The target is the HicB-like antitoxin of toxin-antitoxin system domain-containing protein from Alphaproteobacteria.

Target sequence: MTAYVAYLRKDSDSDYGIDFPDFPGCVSAGHTVEEALAMAAEALTGHVAVMTADGDPVPPPSGMESLLSDPLREDAVMVLVPLDTDLLKAERVNITLPRSLLGRIDAVSGGNRSRFLVEAAEAKLAS

Starting minibinder sequence: MSRKETIRKAAERELEYIIESYEKGEIDFETFEKQVRYLERTVLHFGNPGGIADIIIEAFRRR

All structures and binding effects described here are predicted by computer rather than measured experimentally.

## Trial 1: Arg3Leu and Tyr38Arg

Problem: What do Arg3Leu in the binder's first helix and Tyr38Arg in its second do to the starting design?

Solution: They are predicted to boost binding, and this variant becomes the template for further substitutions. Position 3 trades a salt bridge with target Glu35 for packing against target Ala29. Arg38 still lies against target His47 and Met51, and replaces tyrosine's hydrogen bonds to Asp54 and Asp56 with salt bridges. A positive charge plausibly suits that acidic patch, though either substitution could supply the gain.

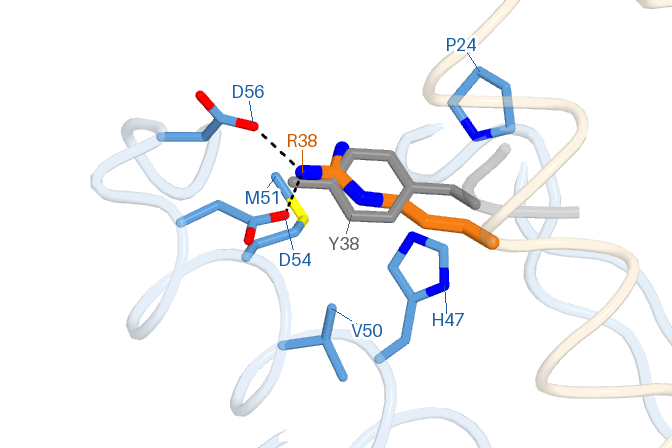
Tyr38Arg near target His47, Met51, Asp54 and Asp56, with the old side chain gray, the new orange and target residues blue. Throughout, dashed lines are the polar contacts of just the one model drawn; some don't hold up in repeat predictions, and the text doesn't count them.

## Trial 2: Arg13Asp and Arg38Met

Problem: How does the template respond to Arg13Asp, in the first helix, with Arg38Met?

Solution: The predicted effect is negative, so neither is kept. No reliable bound arrangement emerges. Neither replacement could preserve the salt bridges from Arg13 to target Asp11 and from Arg38 to target Asp54 and Asp56, which may explain the decline.

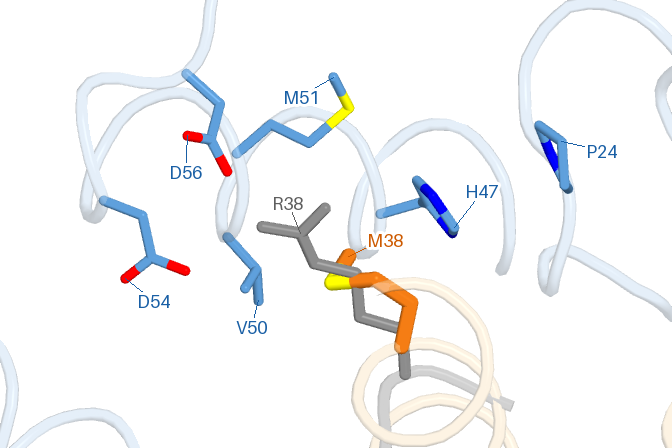
Arg38Met beside target His47, Met51, Asp54 and Asp56.

## Trial 3: Phe46Val

Problem: What follows from Phe46Val in the second helix?

Solution: It is predicted to be severely damaging and is dropped. Phenylalanine rests against target Ser28, Met39 and Ala43. Valine is probably too short to cover that surface, although the variant's placement is uncertain.

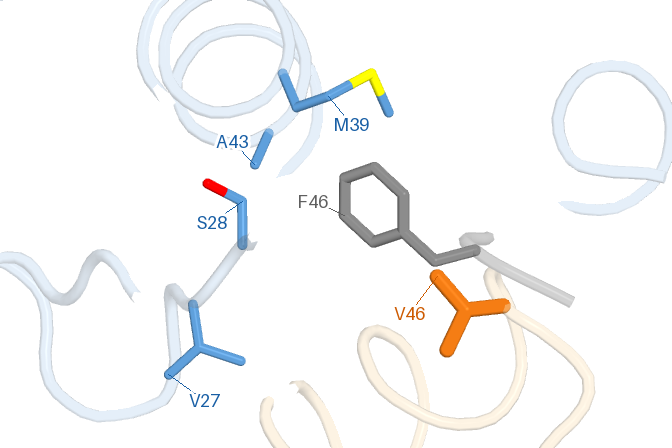
Phe46Val with target Ser28, Met39 and Ala43.

## Trial 4: Ile18Lys

Problem: How does Ile18Lys in the first helix fare?

Solution: Predicted binding diminishes sharply, so Ile18 stays. Isoleucine only grazes target Gly25, and the variant has no dependable modelled complex, so contacts explain little. Lysine might disturb the binder's own hydrophobic packing.

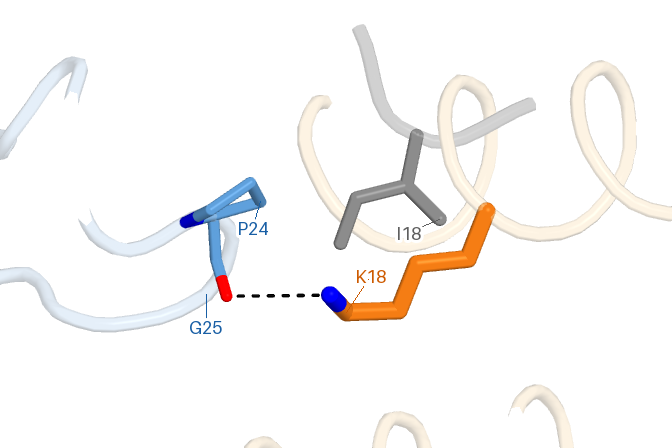
Ile18Lys near target Pro24 and Gly25.

## Trial 5: His45Lys

Problem: What does His45Lys do in the second helix?

Solution: It is predicted to be tolerated, with no clear change, and the template stands. Lysine keeps histidine's contact with target Ala126 but loses its hydrogen bond and packing with target Glu42. Gains elsewhere, such as binder Leu3 meeting target Gly30, may offset the losses.

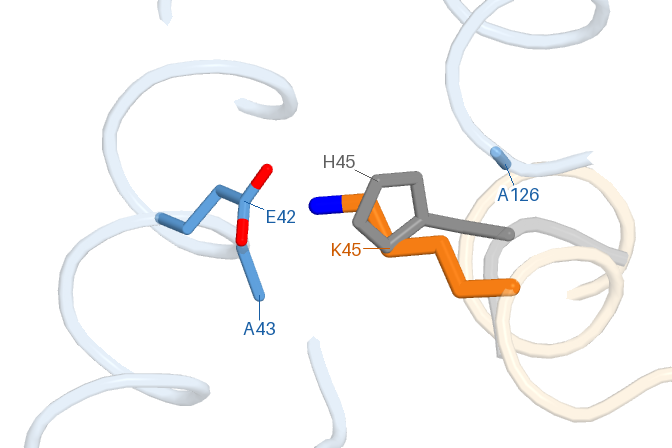
His45Lys beside target Glu42, Ala43 and Ala126.

## Trial 6: Leu39Ala

Problem: What happens when Leu39Ala shortens a side chain on the second helix?

Solution: This is predicted to diminish binding, and leucine is retained. The variant cannot be placed reliably. Leu39 covers target Gly25 and Val27, which alanine's methyl group probably cannot do as well.

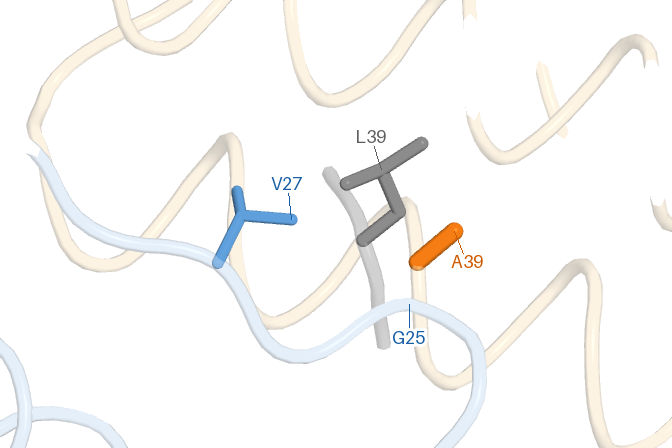
Leu39Ala with target Gly25 and Val27.

## Trial 7: Glu14Tyr

Problem: What is the effect of Glu14Tyr in the first helix?

Solution: The predicted effect is strongly negative, and tyrosine is rejected. Although near the like-charged target Asp19, Glu14 hydrogen-bonds to the target's Gly25 backbone and touches its Val27. No trustworthy complex emerges with tyrosine, whose ring may be too bulky here.

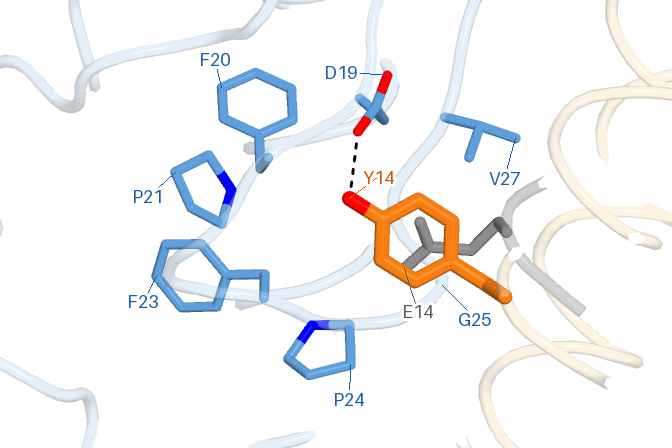
Glu14Tyr among target Asp19, Pro24, Gly25 and Val27.

## Trial 8: Glu5Lys and Glu14Asp

Problem: How do Glu5Lys and Glu14Asp, both in the first helix, act together?

Solution: The pair is predicted to be advantageous and enters the template. Whereas Glu5 has no lasting target contact, Lys5 forms a salt bridge with target Asp13 and hydrogen-bonds to its backbone. The shorter Asp14 preserves the hydrogen bond to target Gly25. Better charge matching may help, but neither substitution is tested alone.

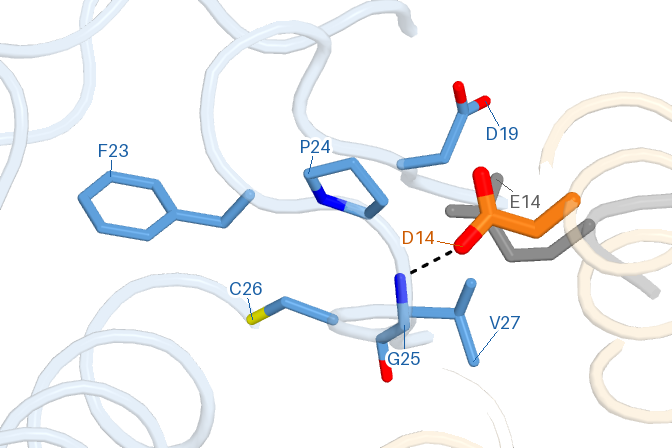
Glu14Asp near target Asp19, Pro24, Gly25 and Val27.

## Trial 9: Leu3Ser and Ile7His

Problem: What if Leu3Ser and Ile7His make the first helix more polar?

Solution: The predicted effect is about neutral, leaving the template unchanged. Ser3 gives up leucine's contact with target His31 but adds a hydrogen bond to target Asp15. His7, like isoleucine, lies against target Val27 and Ser28. The largely preserved packing may explain the tolerance.

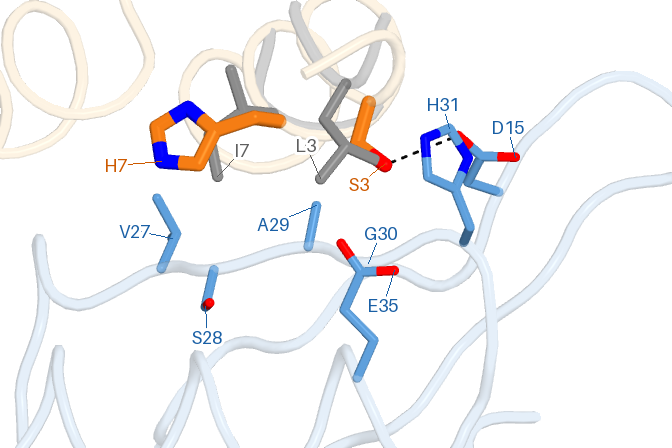
Leu3Ser and Ile7His with target Asp15, Val27, Ser28 and His31.

## Trial 10: Arg13Asp and Lys34Arg

Problem: What results from pairing Arg13Asp with Lys34Arg in the second helix?

Solution: The combination is predicted to be highly damaging and is discarded. In the template, Arg13 touches target Arg9, and Lys34 forms a salt bridge with target Asp56. Arg34 keeps the positive charge, and without a credible bound model the size of the loss goes unexplained.

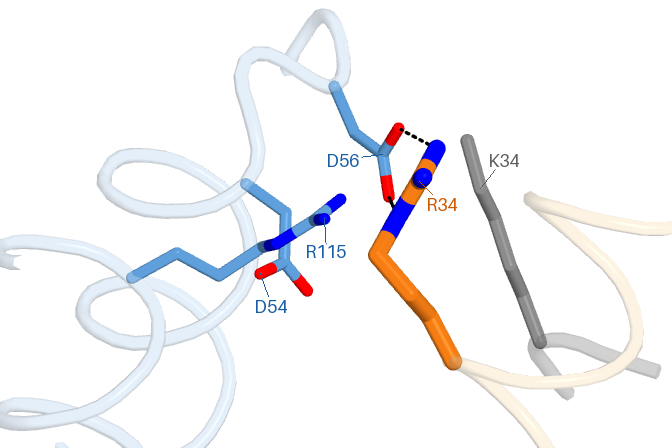
Lys34Arg near target Asp54, Asp56 and Arg115.

## Trial 11: Arg13Asp

Problem: What does Arg13Asp do alone?

Solution: It is predicted to diminish binding, so Arg13 remains. Aspartate might seem a better neighbour for target Arg9, yet it makes no persistent target contact. Salt bridges from binder Lys5 to target Asp13 and binder Lys9 to target Asp11 also vanish, suggesting that this acidic stretch disfavors added negative charge. The steeper fall in trial 10 implies that Lys34Arg adds damage in that pairing.

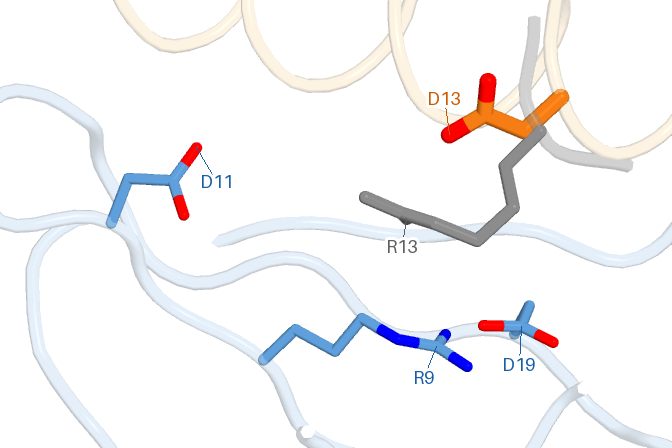
Arg13Asp beside target Arg9, Asp11 and Asp19.

## Trial 12: Thr42Ser

Problem: How does removing a methyl group from the second helix, through Thr42Ser, play out?

Solution: It is predicted to boost binding greatly and joins the template. Serine keeps threonine's hydrogen bond to the target's Gly25 backbone and adds another to its Val27 backbone. Binder Leu39 also gains a backbone-to-backbone hydrogen bond with target Gly25. Losing the methyl probably lets the helix settle closer.

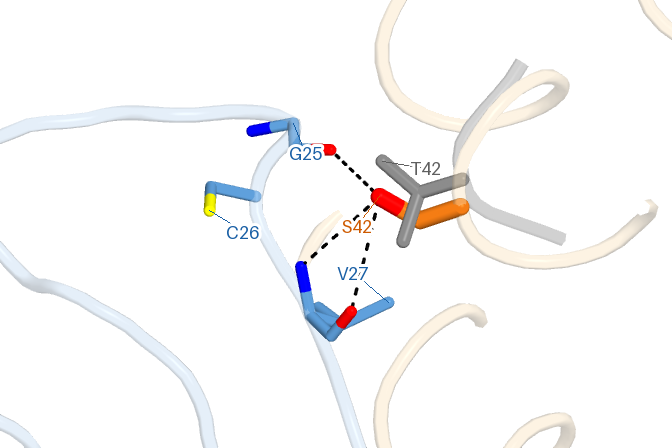
Thr42Ser with target Gly25, Cys26 and Val27.

## Trial 13: Thr6His and Arg41Leu

Problem: What comes of Thr6His in the first helix with Arg41Leu in the second?

Solution: A large negative effect is predicted, and neither is carried forward. His6 leaves threonine's contacts with target Tyr16 and Ala29 for Gly30 and His31, apparently displacing binder Leu3. Leu41 touches target Val50 but forfeits arginine's salt bridge to target Glu122. Either change could be responsible.

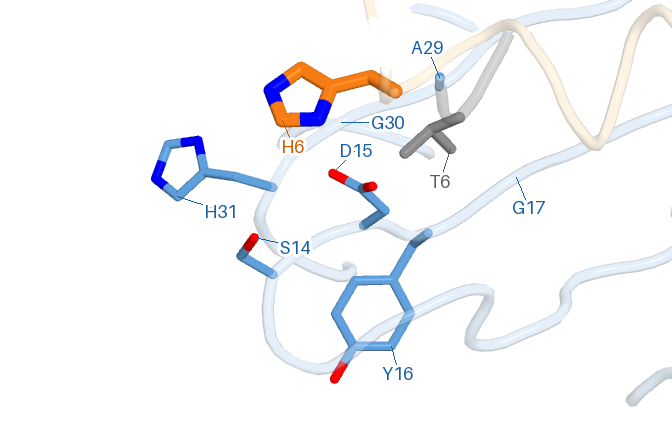
Thr6His among target Asp15, Tyr16, Ala29, Gly30 and His31.

## Trial 14: Gln35Ile

Problem: How does Gln35Ile in the second helix compare with the template?

Solution: It is predicted to be damaging, so glutamine stays. Both side chains touch target Pro24, but binder Tyr17 and Ile18 lose contact with that proline. The branched isoleucine may shift the surrounding packing.

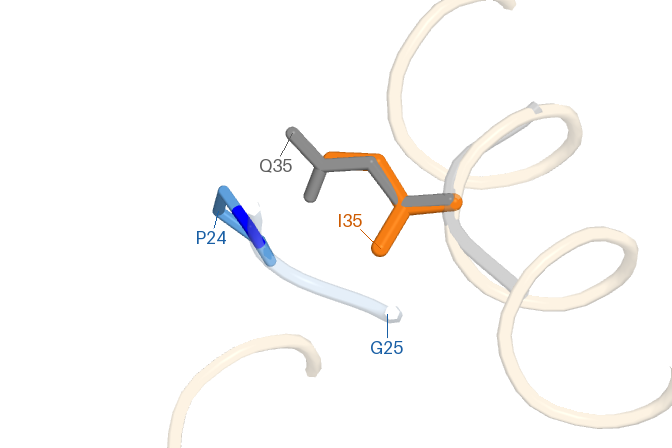
Gln35Ile beside target Pro24 and Gly25.

## Trial 15: His45Lys

Problem: What does His45Lys do on the current template?

Solution: Here the predicted effect is positive, and lysine is adopted. It keeps the packing against target Ala126 but loses histidine's hydrogen bond to that backbone, so contacts do not explain the gain. The contrast with trial 5 suggests that the surrounding sequence matters.

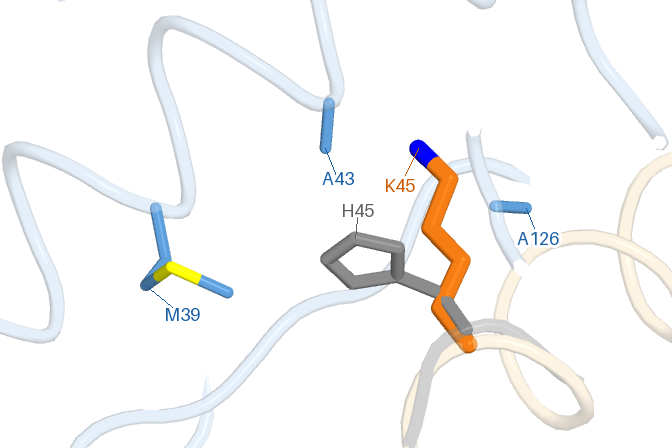
His45Lys near target Met39, Ala43 and Ala126.

## Trial 16: Asp14Gln and Gln35Glu

Problem: What happens when Asp14Gln and Gln35Glu move a negative charge between helices?

Solution: Predicted binding diminishes, and the template stands. Gln14 removes the like-charge pairing with target Asp19, and Glu35 still touches target Pro24. However, binder Leu39 loses its backbone hydrogen bond to target Gly25, a possible cause that cannot be assigned to either substitution.

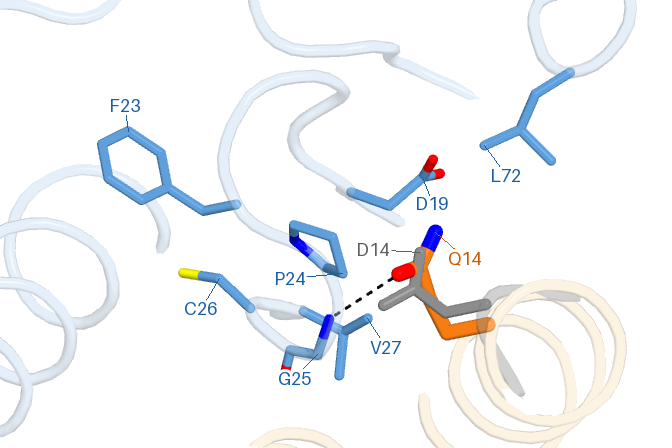
Asp14Gln with target Asp19, Gly25 and Val27.

## What the predictions favor

The best variant comes from trial 15 and is predicted to bind far better than the start. It carries Arg3Leu, Glu5Lys, Glu14Asp, Tyr38Arg, Thr42Ser and His45Lys.

Final sequence: MSLKKTIRKAAERDLEYIIESYEKGEIDFETFEKQVRRLERSVLKFGNPGGIADIIIEAFRRR

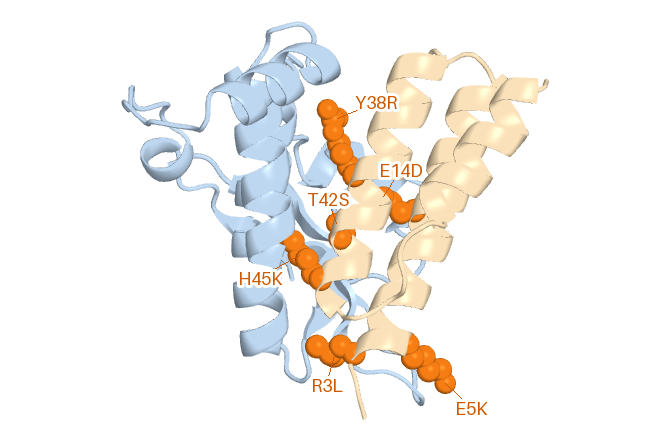
The final complex, with the target pale blue, the binder pale orange and side chains that differ from the start as orange spheres.

The predictions favor a close fit along the target from Pro24 to Ala29. On the binder, this means a small hydroxyl side chain at 42 to reach the target backbone, substantial hydrophobic ones at 18, 39 and 46, and a compact polar one such as aspartate at 14.

Around that center, the favored designs meet target aspartates with positive charges: binder Lys5 and Lys9 face the target's Asp11 and Asp13 patch, while binder Lys34 and Arg38 face its Asp54 and Asp56 patch. Binder positions 3 and 7 tolerate some polarity, and lysine at 45 is neutral or helpful depending on context.

The predictions argue against shrinking binder Leu39 or Phe46, and against tyrosine at 14, lysine at 18, aspartate at 13 or isoleucine at 35. Thr6His with Arg41Leu, and Asp14Gln with Gln35Glu, are disfavored as pairs.